# A minibinder against the loops and strands of a DUF4160 domain

A phenylalanine stands in a loop of this target, a DUF4160 domain-containing protein from Alphaproteobacteria, offering its ring to an approaching helix. Nearby strands contribute histidines, a leucine and a stretch of small residues, with arginines around the margins. Every structure and binding effect described here came from prediction, so each is a reasonable guess and none is a measurement.

Target sequence: MPRLHRLSATEIAMFFADHNPPHFHVLGREGAAQVRIDTLEVIASSGRIDLREGLDWAAENRPLLERKWAEYSGEGQ

Starting binder, 88 residues: SEEEEEEFKRLMKLSTAEKKVAIEEKLRELLKLKRRLDRAGENYSEELQDAYITVAFHALELLVSVGDPRLWEKMDKVFAAGAEEEEQ

Predicted starting complex, target first:
């Protein structure tokens, strides 16, 4: 279940990684970004990616993102 | 899909050295898929686009897991490819 939500030009996905703060990914055809859930700051990016829709969606859906991170991390078991 | 999750689980079980090799392989595949999308233009299939996105997801997670800045630069080059190197 790595894909969480599809937007017009991008897709929101999450995979758990122990070494990073809780995060999600925004992926497009020409680029990608890793975004921190709690601050919505971009941790890393590659290529060209329009984050407007993804960040707007994430701001409205933080509880979902936090629940999914906990689920993937095993802390919500 | 189940196939995507199984590949992800396999990739995350790899050693760091194996993950670096897998990153190189995923980036080569990503470049091939990007070139196919570019050639298809308006006629691209949703399946081709989904394949591209899936490979990109797997590459990103491997890059995050390994944390090697040199490999991140290689992903940047894949996304930029086709602008300069494909023109001859």
């Amino acid at each position: 279940m790595p894909r969480l939500h599809r937007l017009s030009a991008t897709e929101i996905a999450m995979f758990f990684a122990d070494h990073n703060p809780p995060h999600f990914h925004v992926l497009g055809r020409e680029g990608a970004a890793q975004v921190r859930i709690d601050t919505l700051e971009v941790i890393a990016s590659s290529g060209r990616i329009d984050l407007r829709e993804g960040l707007d969606w994430a701001a409205e859906n933080r509880p979902l993102l936090e629940r999914k991170w906990a689920e993937y991390s095993g802390e919500g078991q | 899909s189940e196939e995507e999750e199984e590949e992800f689980k396999r990739l995350m079980k790899l050693s760091t050295a194996e993950k670096k090799v897998a990153i190189e392989e995923k980036l080569r595949e990503l470049l091939k898929l990007k070139r196919r999308l570019d050639r298809a233009g308006e006629n691209y299939s949703e399946e081709l686009q989904d394949a591209y996105i899936t490979v990109a997801f797997h590459a990103l997670e491997l890059l995050v897991s390994v944390g090697d800045p040199r490999l991140w630069e290689k992903m940047d080059k894949v996304f930029a490819a086709g602008a300069e190197e494909e023109e001859q």

In the starting model, the binder's helix 1 met that phenylalanine, F15. Helix 3 lay across the target's H25 and L27, helix 2 reached its R29 and E30, and helix 4 covered its S46. A script chose the mutations, each time making them on the running best.

## Helix 3 and the target's strands

In the Y52→M design, predicted recognition of the target was intact. The binder's tyrosine, in helix 3, had rested against the target's R29 and hydrogen-bonded to its backbone. Methionine, with no hydroxyl to offer, only grazed G28 and R29, while the binder's F57 picked up the target's H25. The tyrosine's hydrogen bond seemed dispensable, but with nothing gained overall the starting design remained the running best.

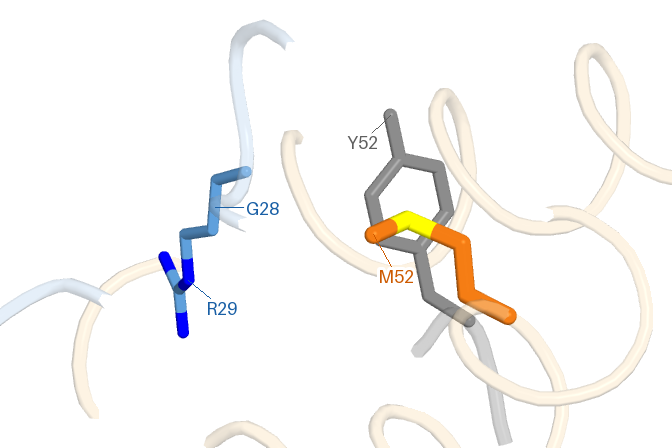
Y52→M near the target's G28 and R29, with the old side chain in gray, the new one in orange and target residues in blue. Only one of the repeated predictions is pictured each time, with dashes for its possible hydrogen bonds; the discussion ignores those that don't recur across predictions.

With F8→E + E61→L included, the binder was predicted to underperform the running best. F8, in helix 1, had lain against the target's F15, while E61, in helix 3, had touched F15 and hydrogen-bonded to H25. The model could not place this design reliably, leaving no new contacts to interpret. Putting a charge beside an aromatic ring and removing a histidine's polar partner could each have hurt, and the pair was dropped.

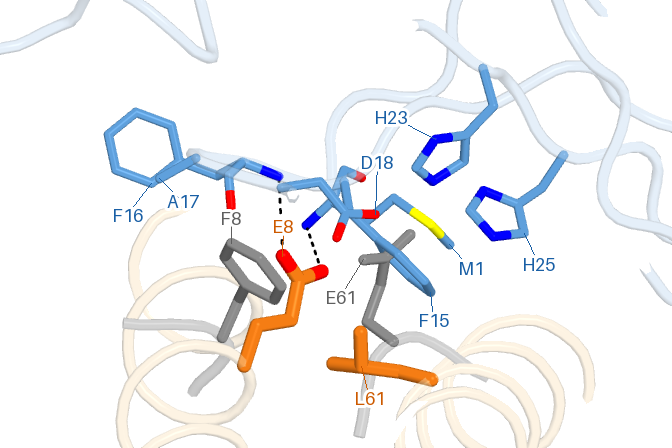
F8→E + E61→L with the target's F15, H23, H25 and neighboring residues.

The complex bearing I53→L was likely tighter than the starting one, according to the model. This helix 3 isoleucine had only brushed the target's R3 and E11, whereas leucine settled against L27. Leucine branches one carbon farther from the backbone and suits a helix better, which probably helped it reach that hydrophobic partner. Elsewhere, the binder's E5, F57 and L60 gained contact with the target's F15, H25 and A33, respectively, while its L37 let go of R29 and its E61 of F15. This design became the running best.

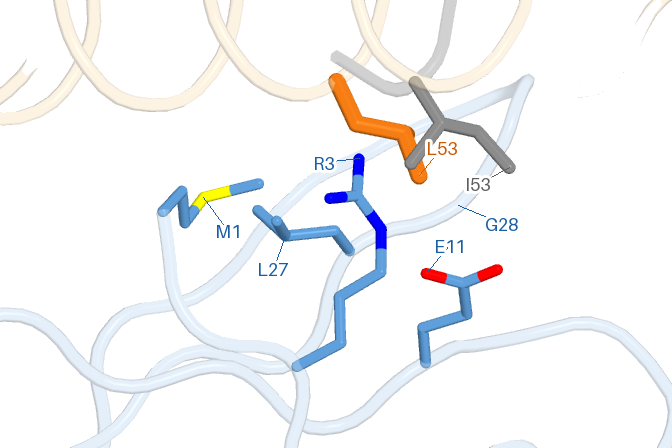
I53→L among the target's R3, E11, L27 and G28.

As for L60→F, also in helix 3, it was predicted to bind about as well as the running best. Leucine had covered the target's A32 and A33. The ring kept those and spread onto H25, Q34, A44 and S45, and the binder's L37 returned to R29. There was apparently room for a larger side chain over these small residues, but the broader footprint brought no clear benefit, and leucine stayed.

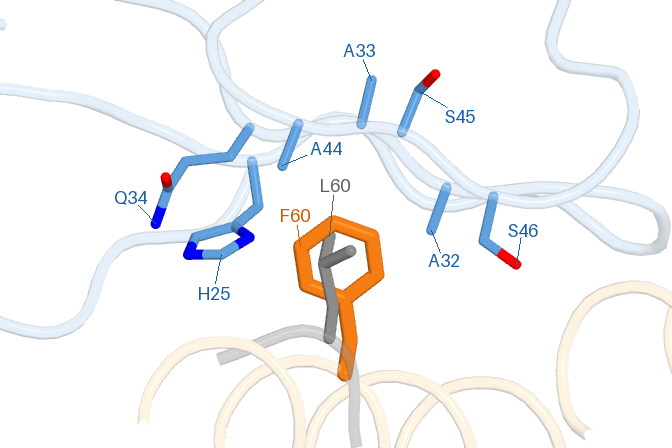
L60→F over the target's H25, A32, A33, Q34 and A44 to S46.

## Helix 1 and the charged margin

When the binder took on E5→D, its modelled engagement with the target was preserved. Glutamate and aspartate both leaned on the target's F15 from helix 1. Shortening the side chain while keeping its charge evidently mattered little, and E5 was retained.

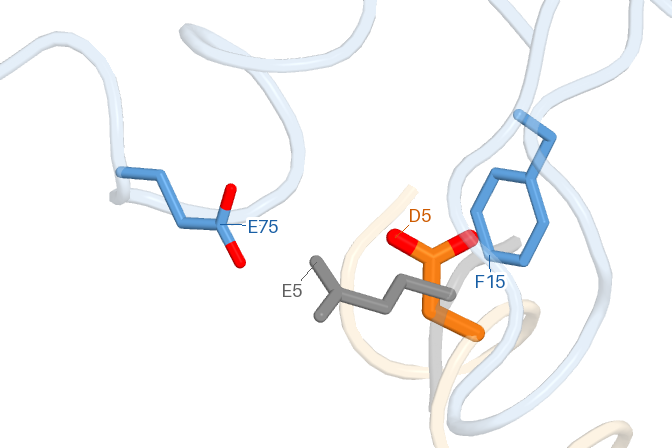
E5→D with the target's F15 and E75.

In the S1→T + E46→K design, predicted recognition was poorer. At the binder's N-terminus, serine and threonine alike just skimmed the target's M1. E46, in helix 3, had formed a salt bridge with the target's R6, and lysine found no lasting partner. Reversing the charge opposite an arginine was the more plausible cause, though it was not tested alone. The binder's L37 regained the target's R29, but neither mutation was kept.

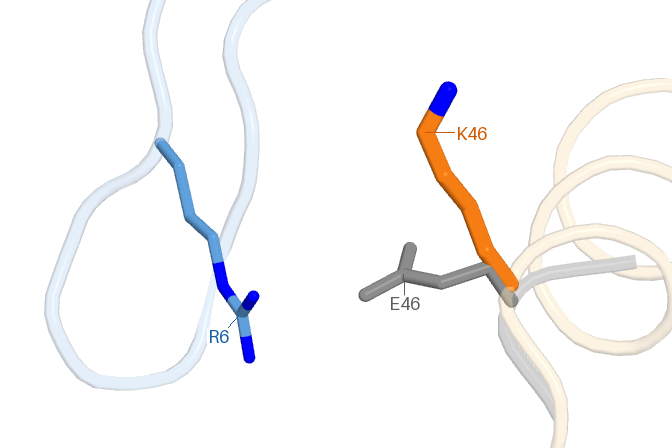
E46→K opposite the target's R6.

With E4→L included, the binder was expected to track the running best closely. This helix 1 glutamate had made only glancing contact with the target's M1 and F15, and leucine made none that persisted. The binder's E46 added a salt bridge to the target's R3, and its L37 again met R29, without changing the outcome. A hydrophobic side chain seemed to have little to bury against here, so it was not adopted.

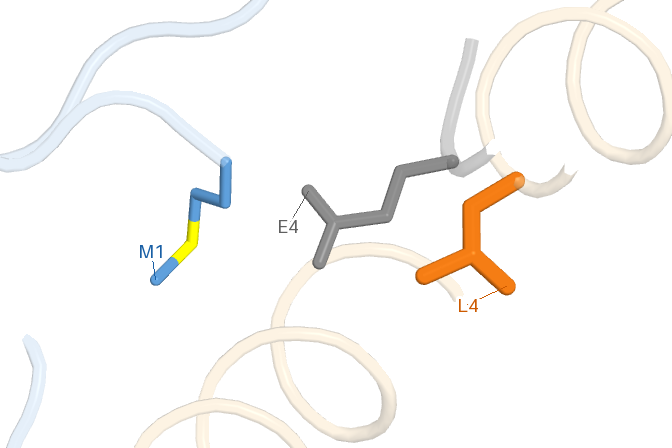
E4→L near the target's M1.

The modelled complex bearing E4→N + F8→W was likely no different in strength from the running best. Asparagine stayed at the fringe of the target's F15. Tryptophan kept the aromatic contact with F15 and added a hydrogen bond to the backbone of F16, something phenylalanine's ring cannot do. The binder's L37 also touched the target's R29. Position 8 thus appeared to accept a larger aromatic, but the running best was unchanged.

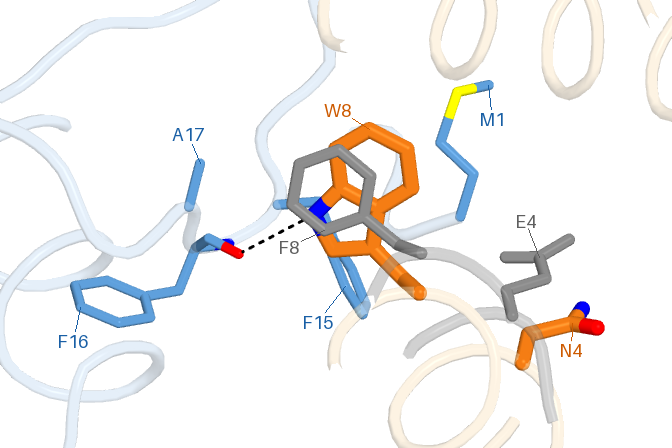
E4→N + F8→W beside the target's M1, F15, F16 and A17.

## The target's S46 and its histidines

As for M75→Y, it was predicted to bind far worse. Both side chains lay against the target's S46 from helix 4, so the contacts did not explain the drop. Perhaps a rigid ring fitted poorly where a flexible methionine could adapt. M75 stayed.

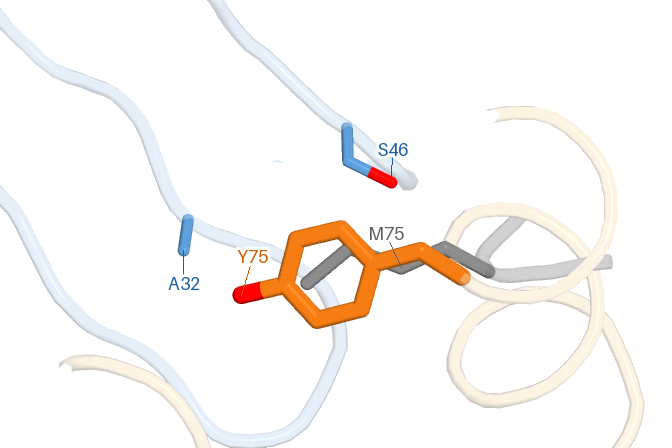
M75→Y beside the target's A32 and S46.

When the binder took on E61→H, its predicted engagement was impaired. In the running best, this helix 3 glutamate hydrogen-bonded to the target's H23, H25 and Q34. Histidine lay against H23 and H25 but kept a hydrogen bond only to H25. A carboxylate can accept hydrogen bonds from several directions, and probably served this polar cluster better than another imidazole. The mutation was rejected.

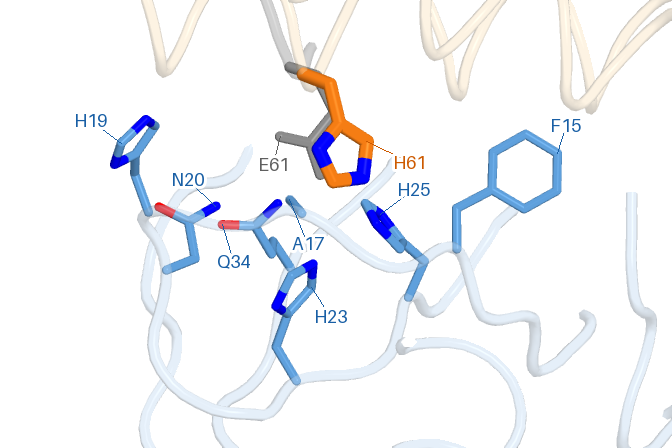
E61→H facing the target's H19, H23, H25 and Q34.

In the E46→D + D76→T design, modelled recognition was poorer. Aspartate at 46 kept the negative charge but lost the salt bridge to the target's R6, presumably for lack of reach. In helix 4, threonine still hydrogen-bonded to the target's S46 but gave up the bond that D76 had made to the backbone of G47. Either loss could have been responsible, and both original residues remained.

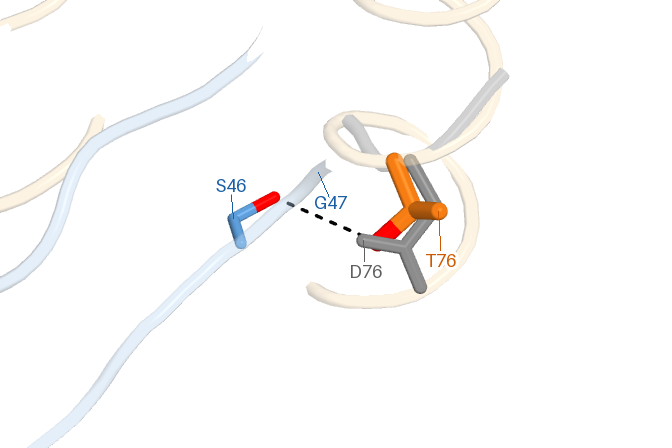
D76→T beside the target's S46 and G47.

With E61→I included, the binder was predicted to fall far short of the running best, and no trustworthy binding arrangement emerged. Isoleucine's side chain could replace none of the glutamate's hydrogen bonds to the target's H23, H25 and Q34. Together with the histidine design and the earlier pair containing leucine, this suggested that the position needed its carboxylate. E61 was kept.

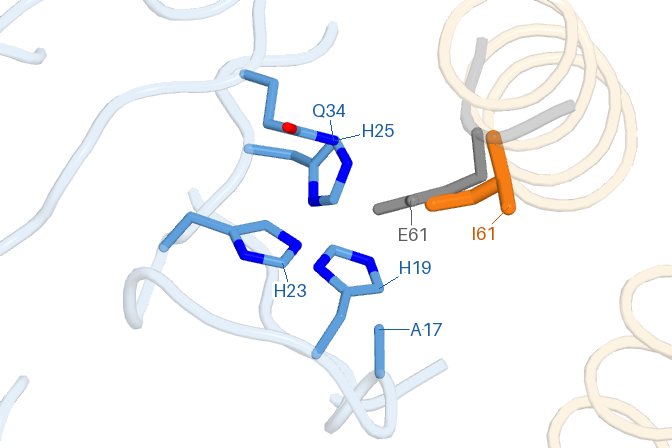
E61→I, laid onto the earlier design's pose, with the target's H19, H23, H25 and Q34.

## The A44 strand and the F15 loop

The complex bearing E4→D + W72→M was likely far tighter than with the running best, by the model's estimate. Aspartate at 4 only grazed the target's M1. In helix 4, tryptophan had pressed against the target's A44 and S46, whereas methionine lightly touched A44, S45 and S46. The binder's K9 gained the target's F15, and its E61 moved against H23 while losing the hydrogen bond to H25.

Neither new side chain made much contact, so the size of the gain had no direct explanation. Removing a bulky indole may have let the helices seat better, and earlier changes at position 4 had seemed to matter little, but neither mutation was isolated. Both were carried forward in the new running best.

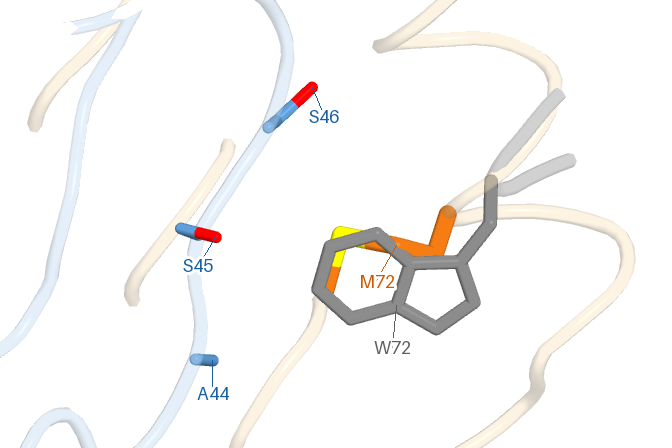
W72→M over the target's A44, S45 and S46.

As for F8→T, it was predicted to bind far worse. Phenylalanine had covered the target's F15 and A17. Threonine instead hydrogen-bonded to the backbone of M1, and the binder shifted position. Its E5 and K9 left the target's F15, and its F57 left H25. Its D4 and T54 found the target's R3, and its A56 found L27, but these did not compensate. Since tryptophan had been tolerated and the pair containing glutamate had fared poorly, an aromatic ring here probably anchored helix 1. F8 stayed.

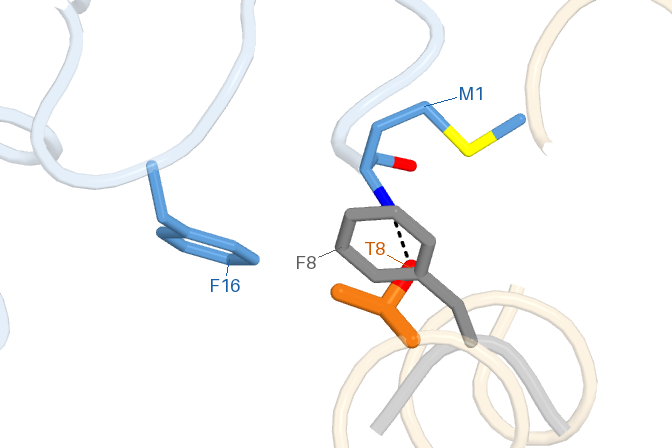
F8→T near the target's M1 and F16, with the old binder laid onto the new pose.

When the binder took on F57→Y + E87→I, its computed engagement was impaired. Position 87, in the binder's tail, had no lasting target contact either way. In helix 3, tyrosine kept the target's F15, H25 and L27 and hydrogen-bonded to the backbone of F15, while M1 passed to the binder's L53. However, the binder's E5, F8 and K9 all came off F15. Accommodating the hydroxyl may have cost helix 1 its hold, although the tail mutation could not be excluded. The pair was discarded.

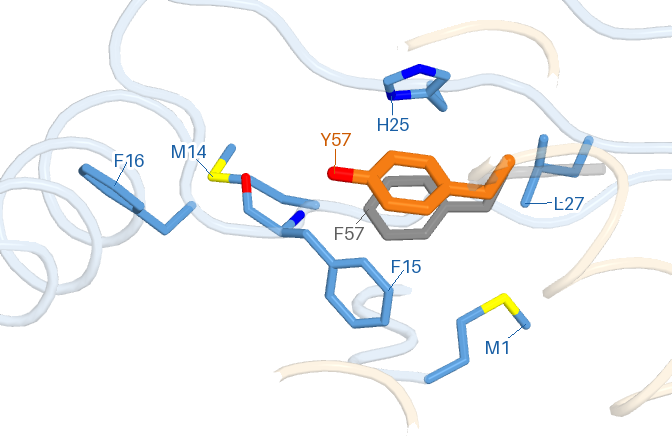
F57→Y among the target's M1, M14, F15, F16, H25 and L27.

## The R29 and G47 loops, and the target's N-terminus

In the D76→N + F79→H design, predicted recognition was far poorer. At position 76, asparagine kept side-chain hydrogen bonds to the target's S46 and G47, but the binder's backbone bond to S46 disappeared. F79, also in helix 4, had spanned the target's R29, E30, G31, S46 and G47, and histidine no longer reached R29. The binder's Q49 lost its hydrogen bond to R29 too, and its E61 traded close contact with H23 for a bond to H25. Glycines leave backbone exposed, which a nonpolar ring may cover better than an imidazole, but the blame could not be divided. Neither mutation was kept.

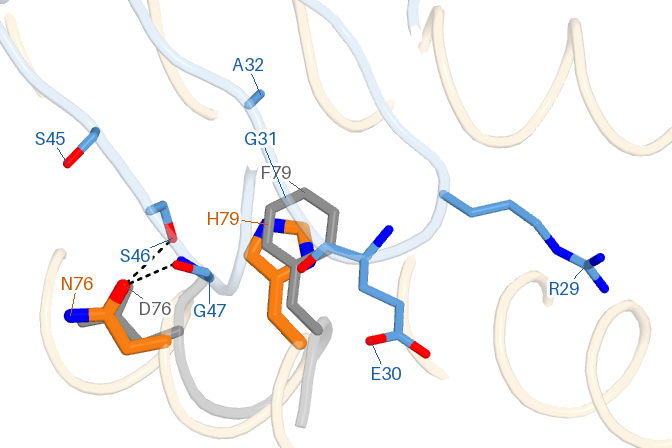
D76→N + F79→H against the target's R29 to A32 and S45 to G47.

With E5→M + F79→H included, the binder was expected to underperform the running best by a wide margin. Methionine at 5 kept the target's F15 but lost P2. Histidine at 79 again fell short of R29, though it now hydrogen-bonded to S46, and the binder's E61 made the same trade between the target's histidines. A second large drop with F79→H pointed toward that mutation, this time with D76 in place. This pair was also set aside.

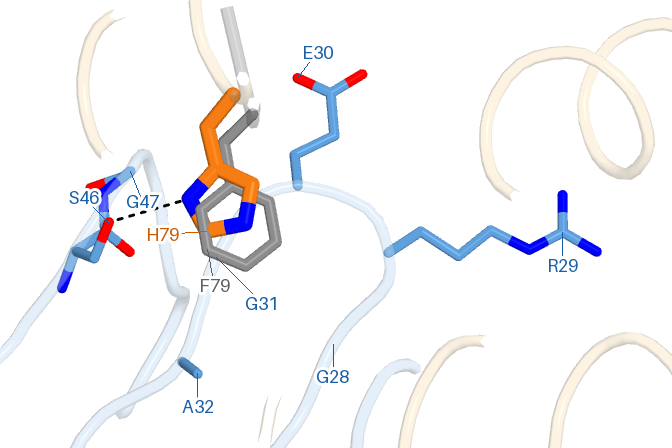
F79→H with the target's G28 to A32, S46 and G47.

The modelled complex bearing E5→M alone was likely looser than with the running best. Methionine again held the target's F15 without P2, while the binder's L53 gained M1 and its E61 lost close contact with H23. Because aspartate had been tolerated earlier, an acidic or polar residue may suit position 5, though the contacts did not show why. The drop was smaller than with F79→H added, implying that the histidine carried a cost of its own. E5 was retained.

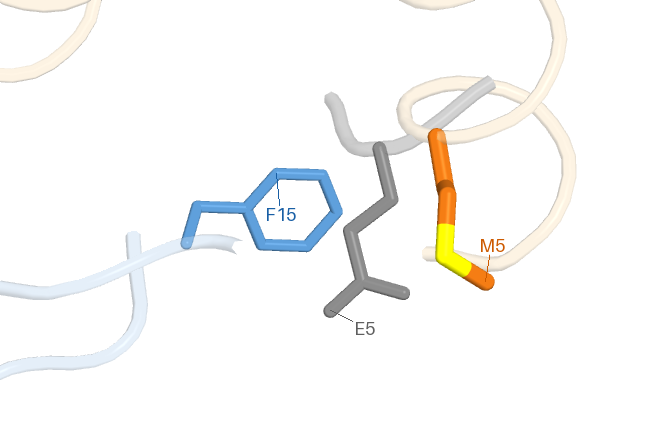
E5→M beside the target's F15, with the old binder laid onto the new pose.

## What the target wants from a binder

The best design overall carried E4→D + I53→L + W72→M. It was predicted to bind far better than the starting design, with a confidently modelled interface.

Final binder: SEEDEEEFKRLMKLSTAEKKVAIEEKLRELLKLKRRLDRAGENYSEELQDAYLTVAFHALELLVSVGDPRLMEKMDKVFAAGAEEEEQ

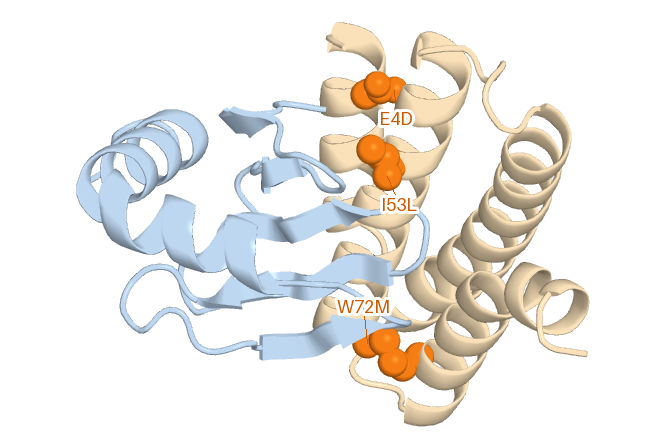
The whole final complex, with the target in pale blue, the binder in pale orange and the side chains that differ from the start as orange spheres.

The predictions favored a hydrophobic center over the target's F15 and L27. That meant an aromatic at binder position 8, leucine at 53 and probably an unmodified phenylalanine at 57. Leucine sufficed at 60, over the target's A32 and A33. In helix 4, they favored phenylalanine at 79 across the glycine-bearing loops and flexible methionine at 75. Methionine also appeared to suit 72, though it was only tested together with D4.

Around that center, they favored acidic side chains, most clearly the binder's E61 facing the target's H23 and H25. An acid was also preferred at position 5. The case for E46 reaching the target's R6, and for D76 at its S46 and G47, rested on paired mutations and was less certain.

The changes to avoid, by these predictions, were a small or charged residue at 8, loss of the carboxylate at 61, tyrosine at 75, histidine at 79, methionine at 5, and probably a shorter or positive side chain at 46. Extra contact alone was a poor guide: a wider footprint at 60 and a new hydrogen bond at 8 both left predicted binding about where it had been.